User: The target is RlpA-like double-psi beta-barrel-protein domain-containing protein-containing protein, from Zoopagales.

Target sequence: MRTFVSLVTLATAAAILSLQGADAATKSLMRRGQGTYYYMNGIPTACGEMHTDDELYAAVAYEWFTASNPNQDPICKKCALVRGPKGRVKVVVNDKCPTCTRDSIDLTPAAFDRIANRGDGRIQISWTFTAC

Starting minibinder: NENEEEDDLDFDILDFMFEVAQEVVELLQKAGLGEIAAMLVEKVESLDEFDPEKEFEILAEIVETIKEAGNEEAAEEVEKIIEKAKKRLAKMLQ

Folding the sequences together gives this model.
């Protein structure tokens, strides 16, 4: 036990850091959060565009928007690759989600349906921003 | 279906780059370079978006760090992984 703690604390700390590093590398290519869906309702997005529930679009947390005019925000030129329980989808980032935490995404119903059953409402996702 | 095919390529590239990073981390762990593996993870985590070119830049920086640690053999192995990965990514994008 003590030799295990001394040498294994150094080797275990290095092995734990290496294992955590490997696990973090595998996990850090994708953010983990929650996915939900919302309806466009004929209202312009935060990026100033008009889109429908049948298009593959997403809203992200307010903190991803950095410009004073959200229509001009660099985030409006980004896409996201999203994985859920049923599949995966690429969506256009276009809107603000007032109830989202940083790593949560609110999807159009068409996009949500690609990755989950609509009746589940709120799901676990993994995702990353990407070029469109 | 065309959008699904384009999405599939994006996810294939994402999965491929994940496998490349994982291969390098595993190599570093086996070489006793776990601190450098942790550096790789931290640098990749600092990216706000998936970008293979920036990931390759990070991997090149890791190679230099391995050389500075005096492990030329591990550096050469990682360089081979990077070169192979760049060629395969170029083929996927054809």
């Amino acid at each position: 036990m003590r030799t295990f703690v001394s040498l294994v604390t150094l080797a275990t700390a290095a092995a734990i850091l290496s294992l955590q590093g490997a696990d973090a590398a595998t996990k850090s290519l994708m953010r983990r959060g929650q996915g939900t869906y919302y309806y466009m309702n004929g209202i312009p997005t935060a990026c100033g565009e008009m889109h429908t529930d049948d298009e593959l679009y997403a809203a992200v947390a307010y903190e991803w928007f950095t410009a004073s005019n959200p229509n001009q925000d660099p985030i409006c030129k980004k896409c996201a690759l999203v994985r859920g329980p049923k599949g995966r989808v690429k969506v256009v980032v276009n809107d603000k989600c007032p109830t989202c935490t940083r790593d949560s995404i609110d999807l159009t119903p068409a996009a949500f349906d690609r990755i989950a059953n609509r009746g589940d409402g709120r799901i676990q996702i993994s995702w990353t921003f990407t070029a469109c | 279906n065309e959008n699904e095919e384009e999405d599939d390529l994006d996810f294939d590239i994402l999965d491929f780059m994940f496998e490349v990073a994982q291969e390098v981390v595993e190599l570093l762990q086996k070489a006793g370079l776990g601190e450098i593996a942790a550096m790789l993870v931290e640098k990749v985590e600092s990216l706000d978006e998936f970008d293979p070119e920036k990931e390759f830049e990070i991997l090149a920086e890791i190679v230099e760090t391995i050389k500075e640690a005096g492990n030329e053999e591990a550096a050469e192995e990682v360089e081979k992984i990077i070169e192979k990965a760049k060629k395969r990514l170029a083929k996927m994008l054809q």

Advisor: All structures and binding effects here are computed predictions, not laboratory measurements.

User: Binder Glu4 grazes target Arg114, while loop residue Glu49 salt-bridges target Lys78 and touches Phe129. How do Glu4Gly and Glu49Gln change binding?

Advisor: They sharply erode predicted binding. No reliable pose emerges, perhaps because glutamine lacks the charge and glycine loosens the first helix.

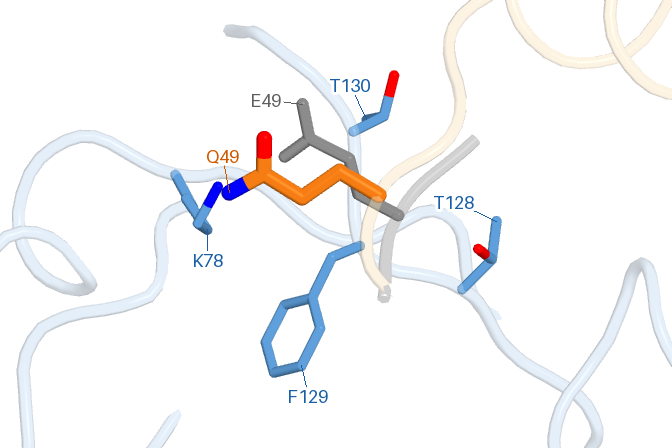
Glu49Gln overlaid on the reference pose by target Lys78, Phe129 and Thr130 (old side chain gray, new orange, target blue). Throughout, dashed lines are the polar contacts of just the one model drawn; the discussion ignores those that don't recur across predictions.

User: First-helix Phe18 touches target Thr26 and Leu29; second-helix Glu45 has no steady contact. Are Phe18Ile and Glu45Asp a gain-of-affinity pair?

Advisor: Yes, predicted affinity improves, and this variant becomes the reference. Ile18 keeps both partners, while Asp45 hydrogen-bonds to target Ser28. Either could help, despite some lost contact with target Lys90.

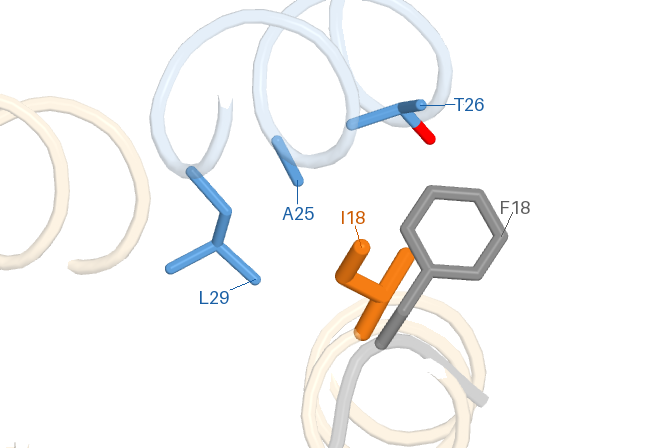
Phe18Ile beside target Ala25, Thr26 and Leu29.

User: In the first helix, Leu14 touches target Met30, Leu81 and Thr128, Asp15 salt-bridges target Arg83, and Gln29 hydrogen-bonds to target Ser18's backbone. Is binding better after Leu14Lys, Asp15Gln and Gln29Asn?

Advisor: No, it is predicted to be far worse, with no dependable placement. Burying lysine in a greasy patch and removing a salt bridge are both plausible causes.

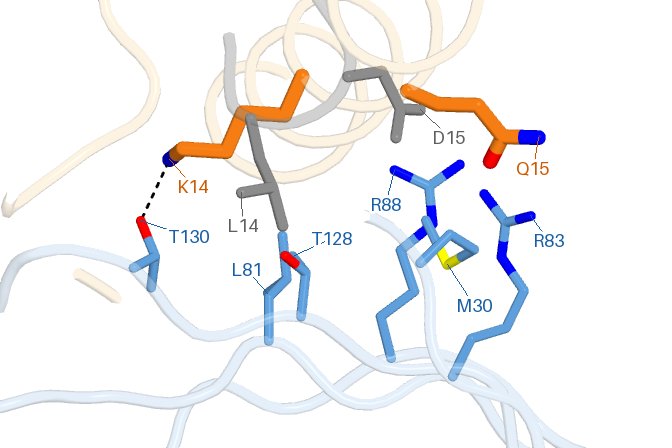
Leu14Lys and Asp15Gln near target Met30, Leu81, Arg83 and Thr128.

User: Consider Leu14Asn, at that same patch, with Leu47Met, where the binder's loop brushes target Arg31. Do they raise, lower or preserve binding?

Advisor: They greatly lower predicted binding, leaving the pose uncertain. Polar asparagine probably suits the patch poorly, though its effect isn't isolated.

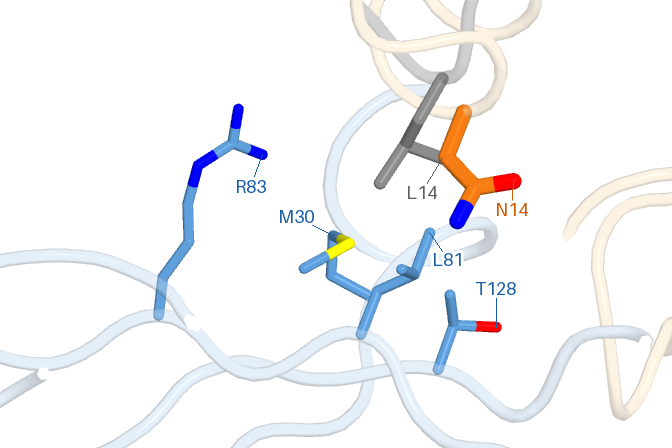
Leu14Asn overlaid on the reference pose by target Met30, Leu81 and Thr128.

User: Binder Asp7 touches target Lys90, Asp15 pairs with target Arg83, and Val25 skims target Gly21, Ala22 and Ala25. What do Asp7Lys, Asp15Ala and Val25Ile do?

Advisor: They severely weaken modelled binding. No convincing complex forms, plausibly because two acids facing basic residues disappear and the new lysine repels target Lys90.

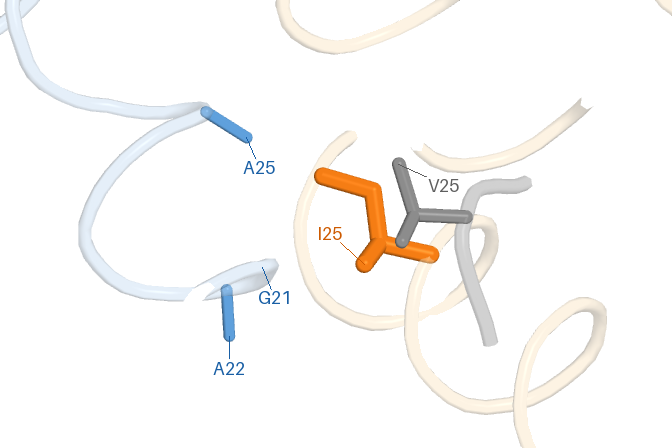
Val25Ile beside target Gly21, Ala22 and Ala25.

User: Binder Phe11 lies across target strand residues Leu81, Val82, Arg83, Arg88 and Val89, and Glu49 pairs with target Lys78. Do Phe11Glu and Glu49Trp gain affinity?

Advisor: No, predicted affinity falls steeply, and the placement is unresolved. Glutamate probably cannot replace the ring's broad packing, and tryptophan cannot form the salt bridge.

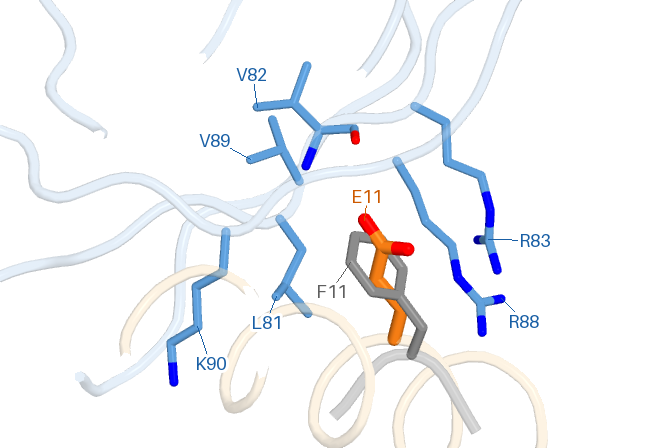
Phe11Glu overlaid on the reference pose by target Leu81, Arg83 and Arg88.

User: Binder Ile18 touches target Thr26 and Leu29. Loop residue Phe50 touches target Thr128 and shares a backbone hydrogen bond with Phe129. Is binding better after Ile18Phe and Phe50Lys?

Advisor: No, the prediction is much worse, without a trustworthy pose. The starting binder accommodates Phe18, so suspicion falls mainly on losing the loop's aromatic ring.

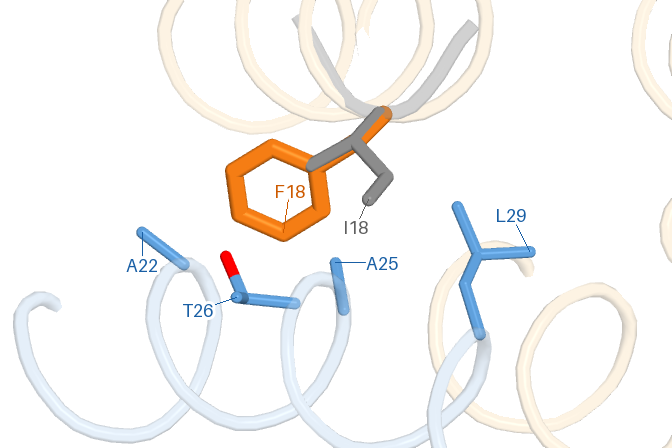
Ile18Phe overlaid on the reference pose by target Thr26 and Leu29.

User: Consider Leu14Ile, at the hydrophobic patch, and Glu49Thr, facing target Lys78 and Phe129. Which way does binding move?

Advisor: Far down, in the prediction. Ile14 keeps target Leu81 and Thr128 but loses Met30, while Thr49 touches only target Thr130. A new salt bridge from binder Asp12 to target Arg88 apparently cannot compensate.

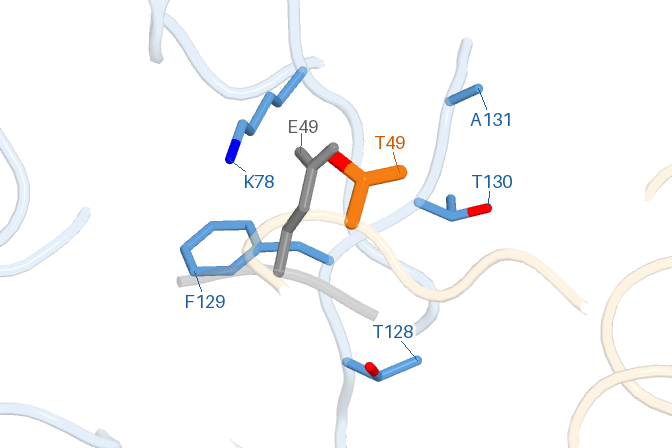
Glu49Thr near target Lys78, Phe129 and Thr130.

User: Back to Ile18, against the target helix, and Phe50, against a target strand. How do Ile18Met and Phe50Tyr change binding?

Advisor: They erode predicted binding badly. No clear pose emerges, so contacts cannot explain why such conservative substitutions cost so much.

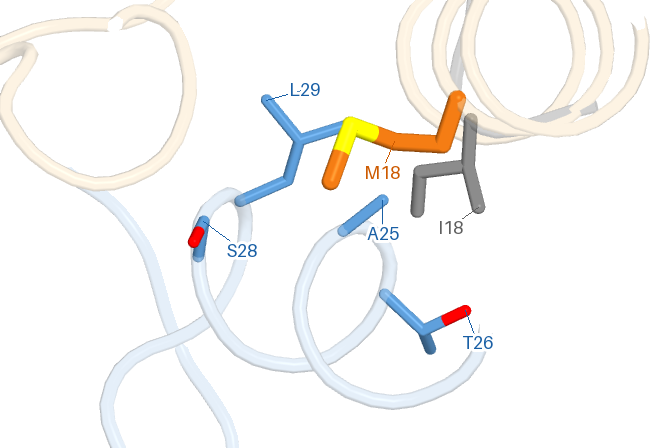
Ile18Met overlaid on the reference pose by target Thr26 and Leu29.

User: Binder Ala21 has no steady contact, and second-helix Val44 touches target Leu29. Do Ala21Val and Val44Leu improve affinity?

Advisor: Yes, predicted affinity improves greatly, making this the reference. Val21 reaches target Ala25, and Leu44 touches target Ser28 and Leu29. The larger hydrophobic side chains probably fill space against the target helix, though their contributions can't be separated.

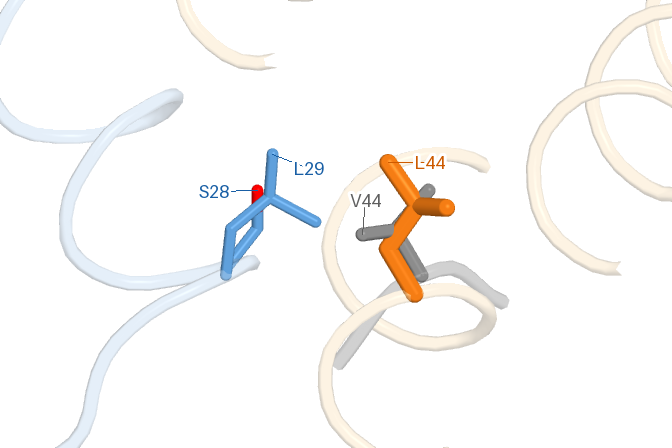
Val44Leu beside target Ser28 and Leu29.

User: Phe11 still covers the target strands, and third-helix Glu55 now touches target Leu29. Is binding better after Phe11Glu and Glu55Arg?

Advisor: No, it is computed to be far worse, with no settled pose. Both variants containing Glu11 fare badly, suggesting that this position needs hydrophobic bulk.

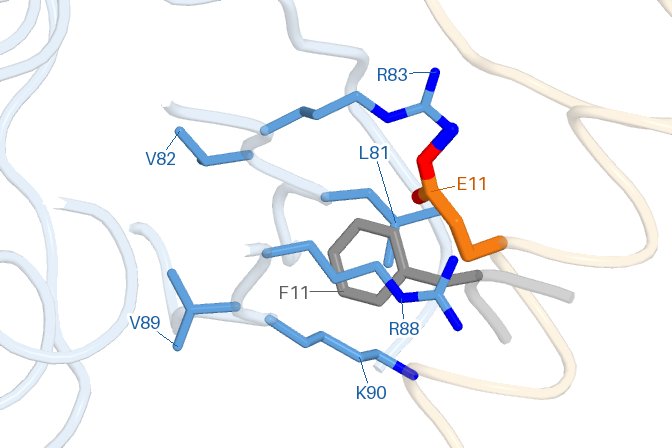
Phe11Glu near target Leu81, Arg83, Arg88 and Val89.

User: Consider Asp15Ser, Glu26Gln and Ala38Gly. Only Asp15 has a steady partner, target Arg83. Does binding rise, fall or hold?

Advisor: Predicted binding falls sharply. Ser15 hydrogen-bonds to target Arg83, Gln26 grazes target Ala22, and binder Leu44 loses its packing. The hydrogen bond may be a poor replacement for a charge pair, and glycine may destabilize the second helix.

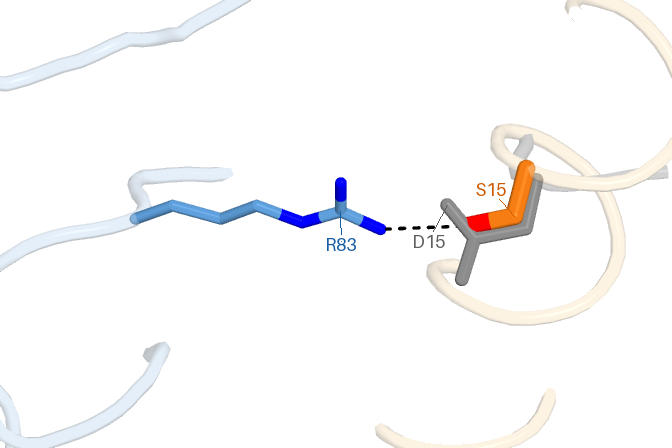
Asp15Ser beside target Arg83.

User: What do Phe11Leu, on the target strands, and Glu49Gln, at the salt bridge to target Lys78, do to binding?

Advisor: They weaken it in the prediction. Leu11 keeps target Leu81, Arg88 and Val89 but loses Val82 and Arg83, while Gln49 hydrogen-bonds to target Lys78. Reduced coverage and the missing charge seem to outweigh new salt bridges elsewhere.

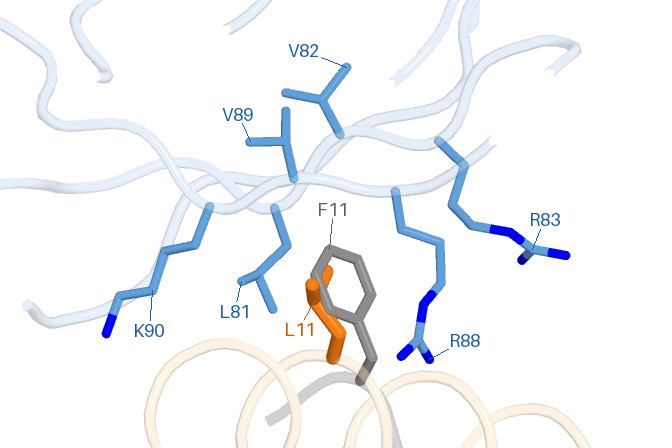
Phe11Leu near target Leu81, Val82, Arg83 and Arg88.

User: Binder Ile18 now touches target Ala25, Leu29 and Met30, and Gln22 touches target Ala22. Do Ile18Gln and Gln22Glu, together with Phe11Leu, gain affinity?

Advisor: No, expected affinity drops greatly, and the binder has no reliable placement. A smaller residue at 11 and a polar one at 18 probably weaken two hydrophobic contacts at once.

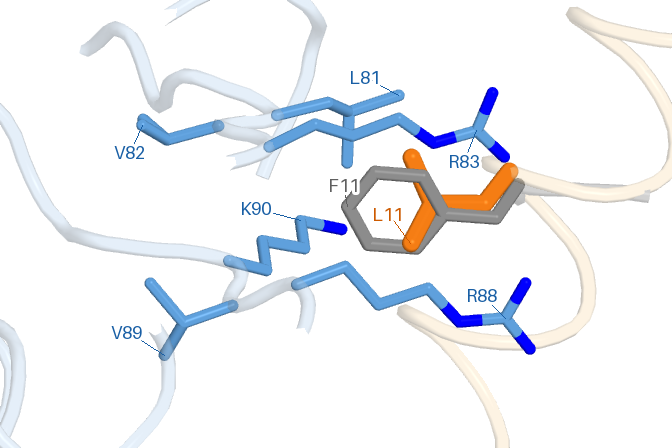
Phe11Leu overlaid on the reference pose by target Leu81, Arg83 and Arg88.

User: Binder Asp10 touches target Leu81 and salt-bridges Lys90. Glu55 touches target Leu29, and fourth-helix Leu89 has no steady partner. Is binding better after Asp10Glu, Glu55Ile and Leu89Arg?

Advisor: Better, yes, as modelled, and this becomes the reference. Glu10 keeps both partners and adds a hydrogen bond to target Thr130, Ile55 stays on target Leu29, and Arg89 remains unengaged. Binder Glu4 and Asp12 gain salt bridges to target Arg114 and Arg88, respectively. Glutamate's reach or isoleucine's nonpolar surface may explain the gain.

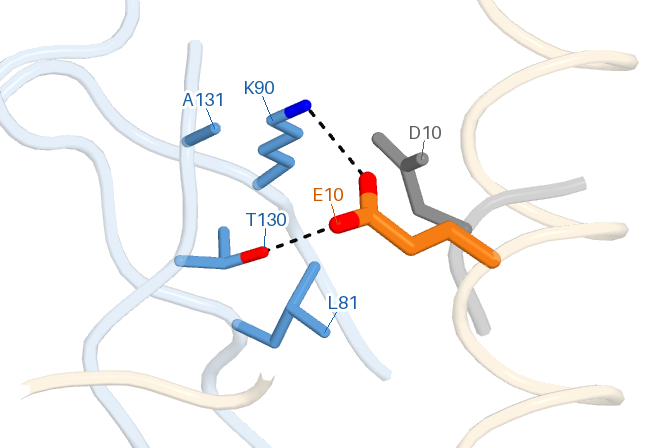
Asp10Glu near target Leu81, Lys90 and Thr130.

User: Leu14 occupies its patch, Met17 brushes target Leu29, and Val21 touches target Ala25 and Leu29. Do Leu14Phe, Met17Leu and Val21Ile raise, lower or preserve binding?

Advisor: They roughly preserve predicted binding, so the reference stays. Phe14 touches target Leu29, Met30 and Thr128, Leu17 has no steady contact, and Ile21 shifts to target Thr26. One hydrophobic arrangement seemingly replaces a comparable one.

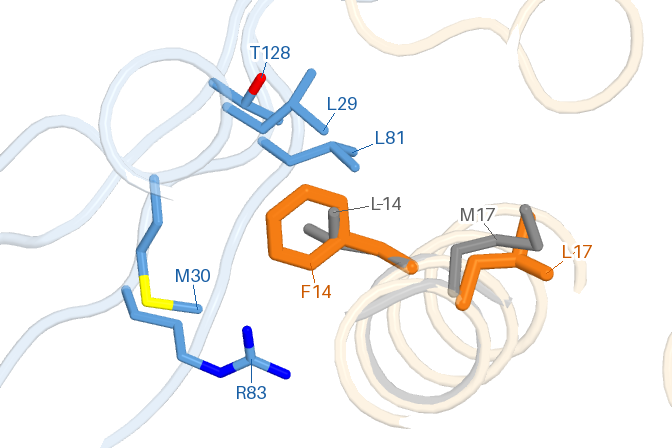
Leu14Phe and Met17Leu near target Leu29, Met30 and Thr128.

User: Val21 rests on target Ala25 and Leu29, and Phe50 retains its backbone bond to target Phe129. How do Val21Leu and Phe50Lys change binding?

Advisor: They strongly erode modelled binding. Leu21 keeps only target Leu29. Lys50 loses the bond to target Phe129, instead touching Leu29 and hydrogen-bonding to Ser28's backbone. Phenylalanine may therefore help hold the loop against the strand.

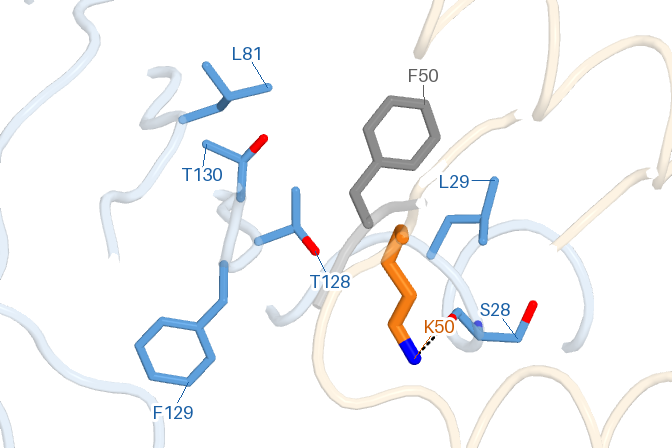
Phe50Lys near target Ser28, Leu29 and Phe129.

User: Which design is best overall?

Advisor: The one carrying Asp10Glu, Phe18Ile, Ala21Val, Val44Leu, Glu45Asp, Glu55Ile and Leu89Arg. It has a confidently modelled interface and is predicted to bind far better than the start.

Its sequence: NENEEEDDLEFDILDFMIEVVQEVVELLQKAGLGEIAAMLVEKLDSLDEFDPEKIFEILAEIVETIKEAGNEEAAEEVEKIIEKAKKRRAKMLQ

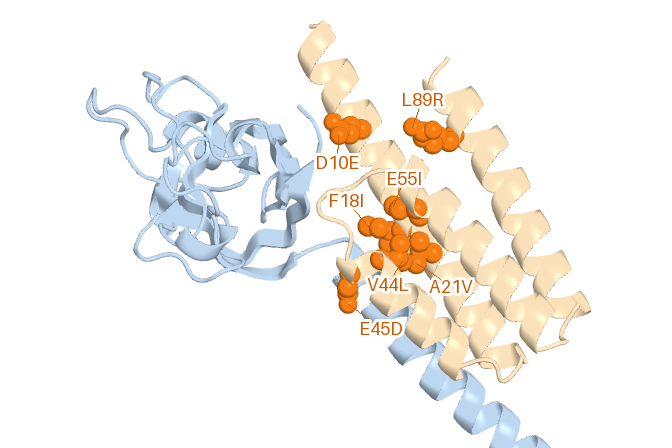
The final complex, target pale blue and binder pale orange, with substituted side chains as orange spheres.

User: What does this target want from a binder?

Advisor: The predictions favor a hydrophobic stripe along the binder's first helix: Phe11 across the target strands, leucine or possibly phenylalanine at 14, and aliphatic residues at 18 and 21. Binder Leu44 and Ile55 add packing around target Leu29.

They also favor acids facing the target's basic residues: binder Glu10 with target Lys90, Asp8 and Asp12 with target Arg88, Asp15 with target Arg83, and Glu49 with target Lys78. Binder Phe50 ties the loop to target Phe129 through its backbone.

They disfavor polar or charged side chains at binder positions 11, 14 and 18, neutralizing 15 or 49, and replacing Phe50. Every variant combines substitutions, so these preferences for individual positions remain inferences.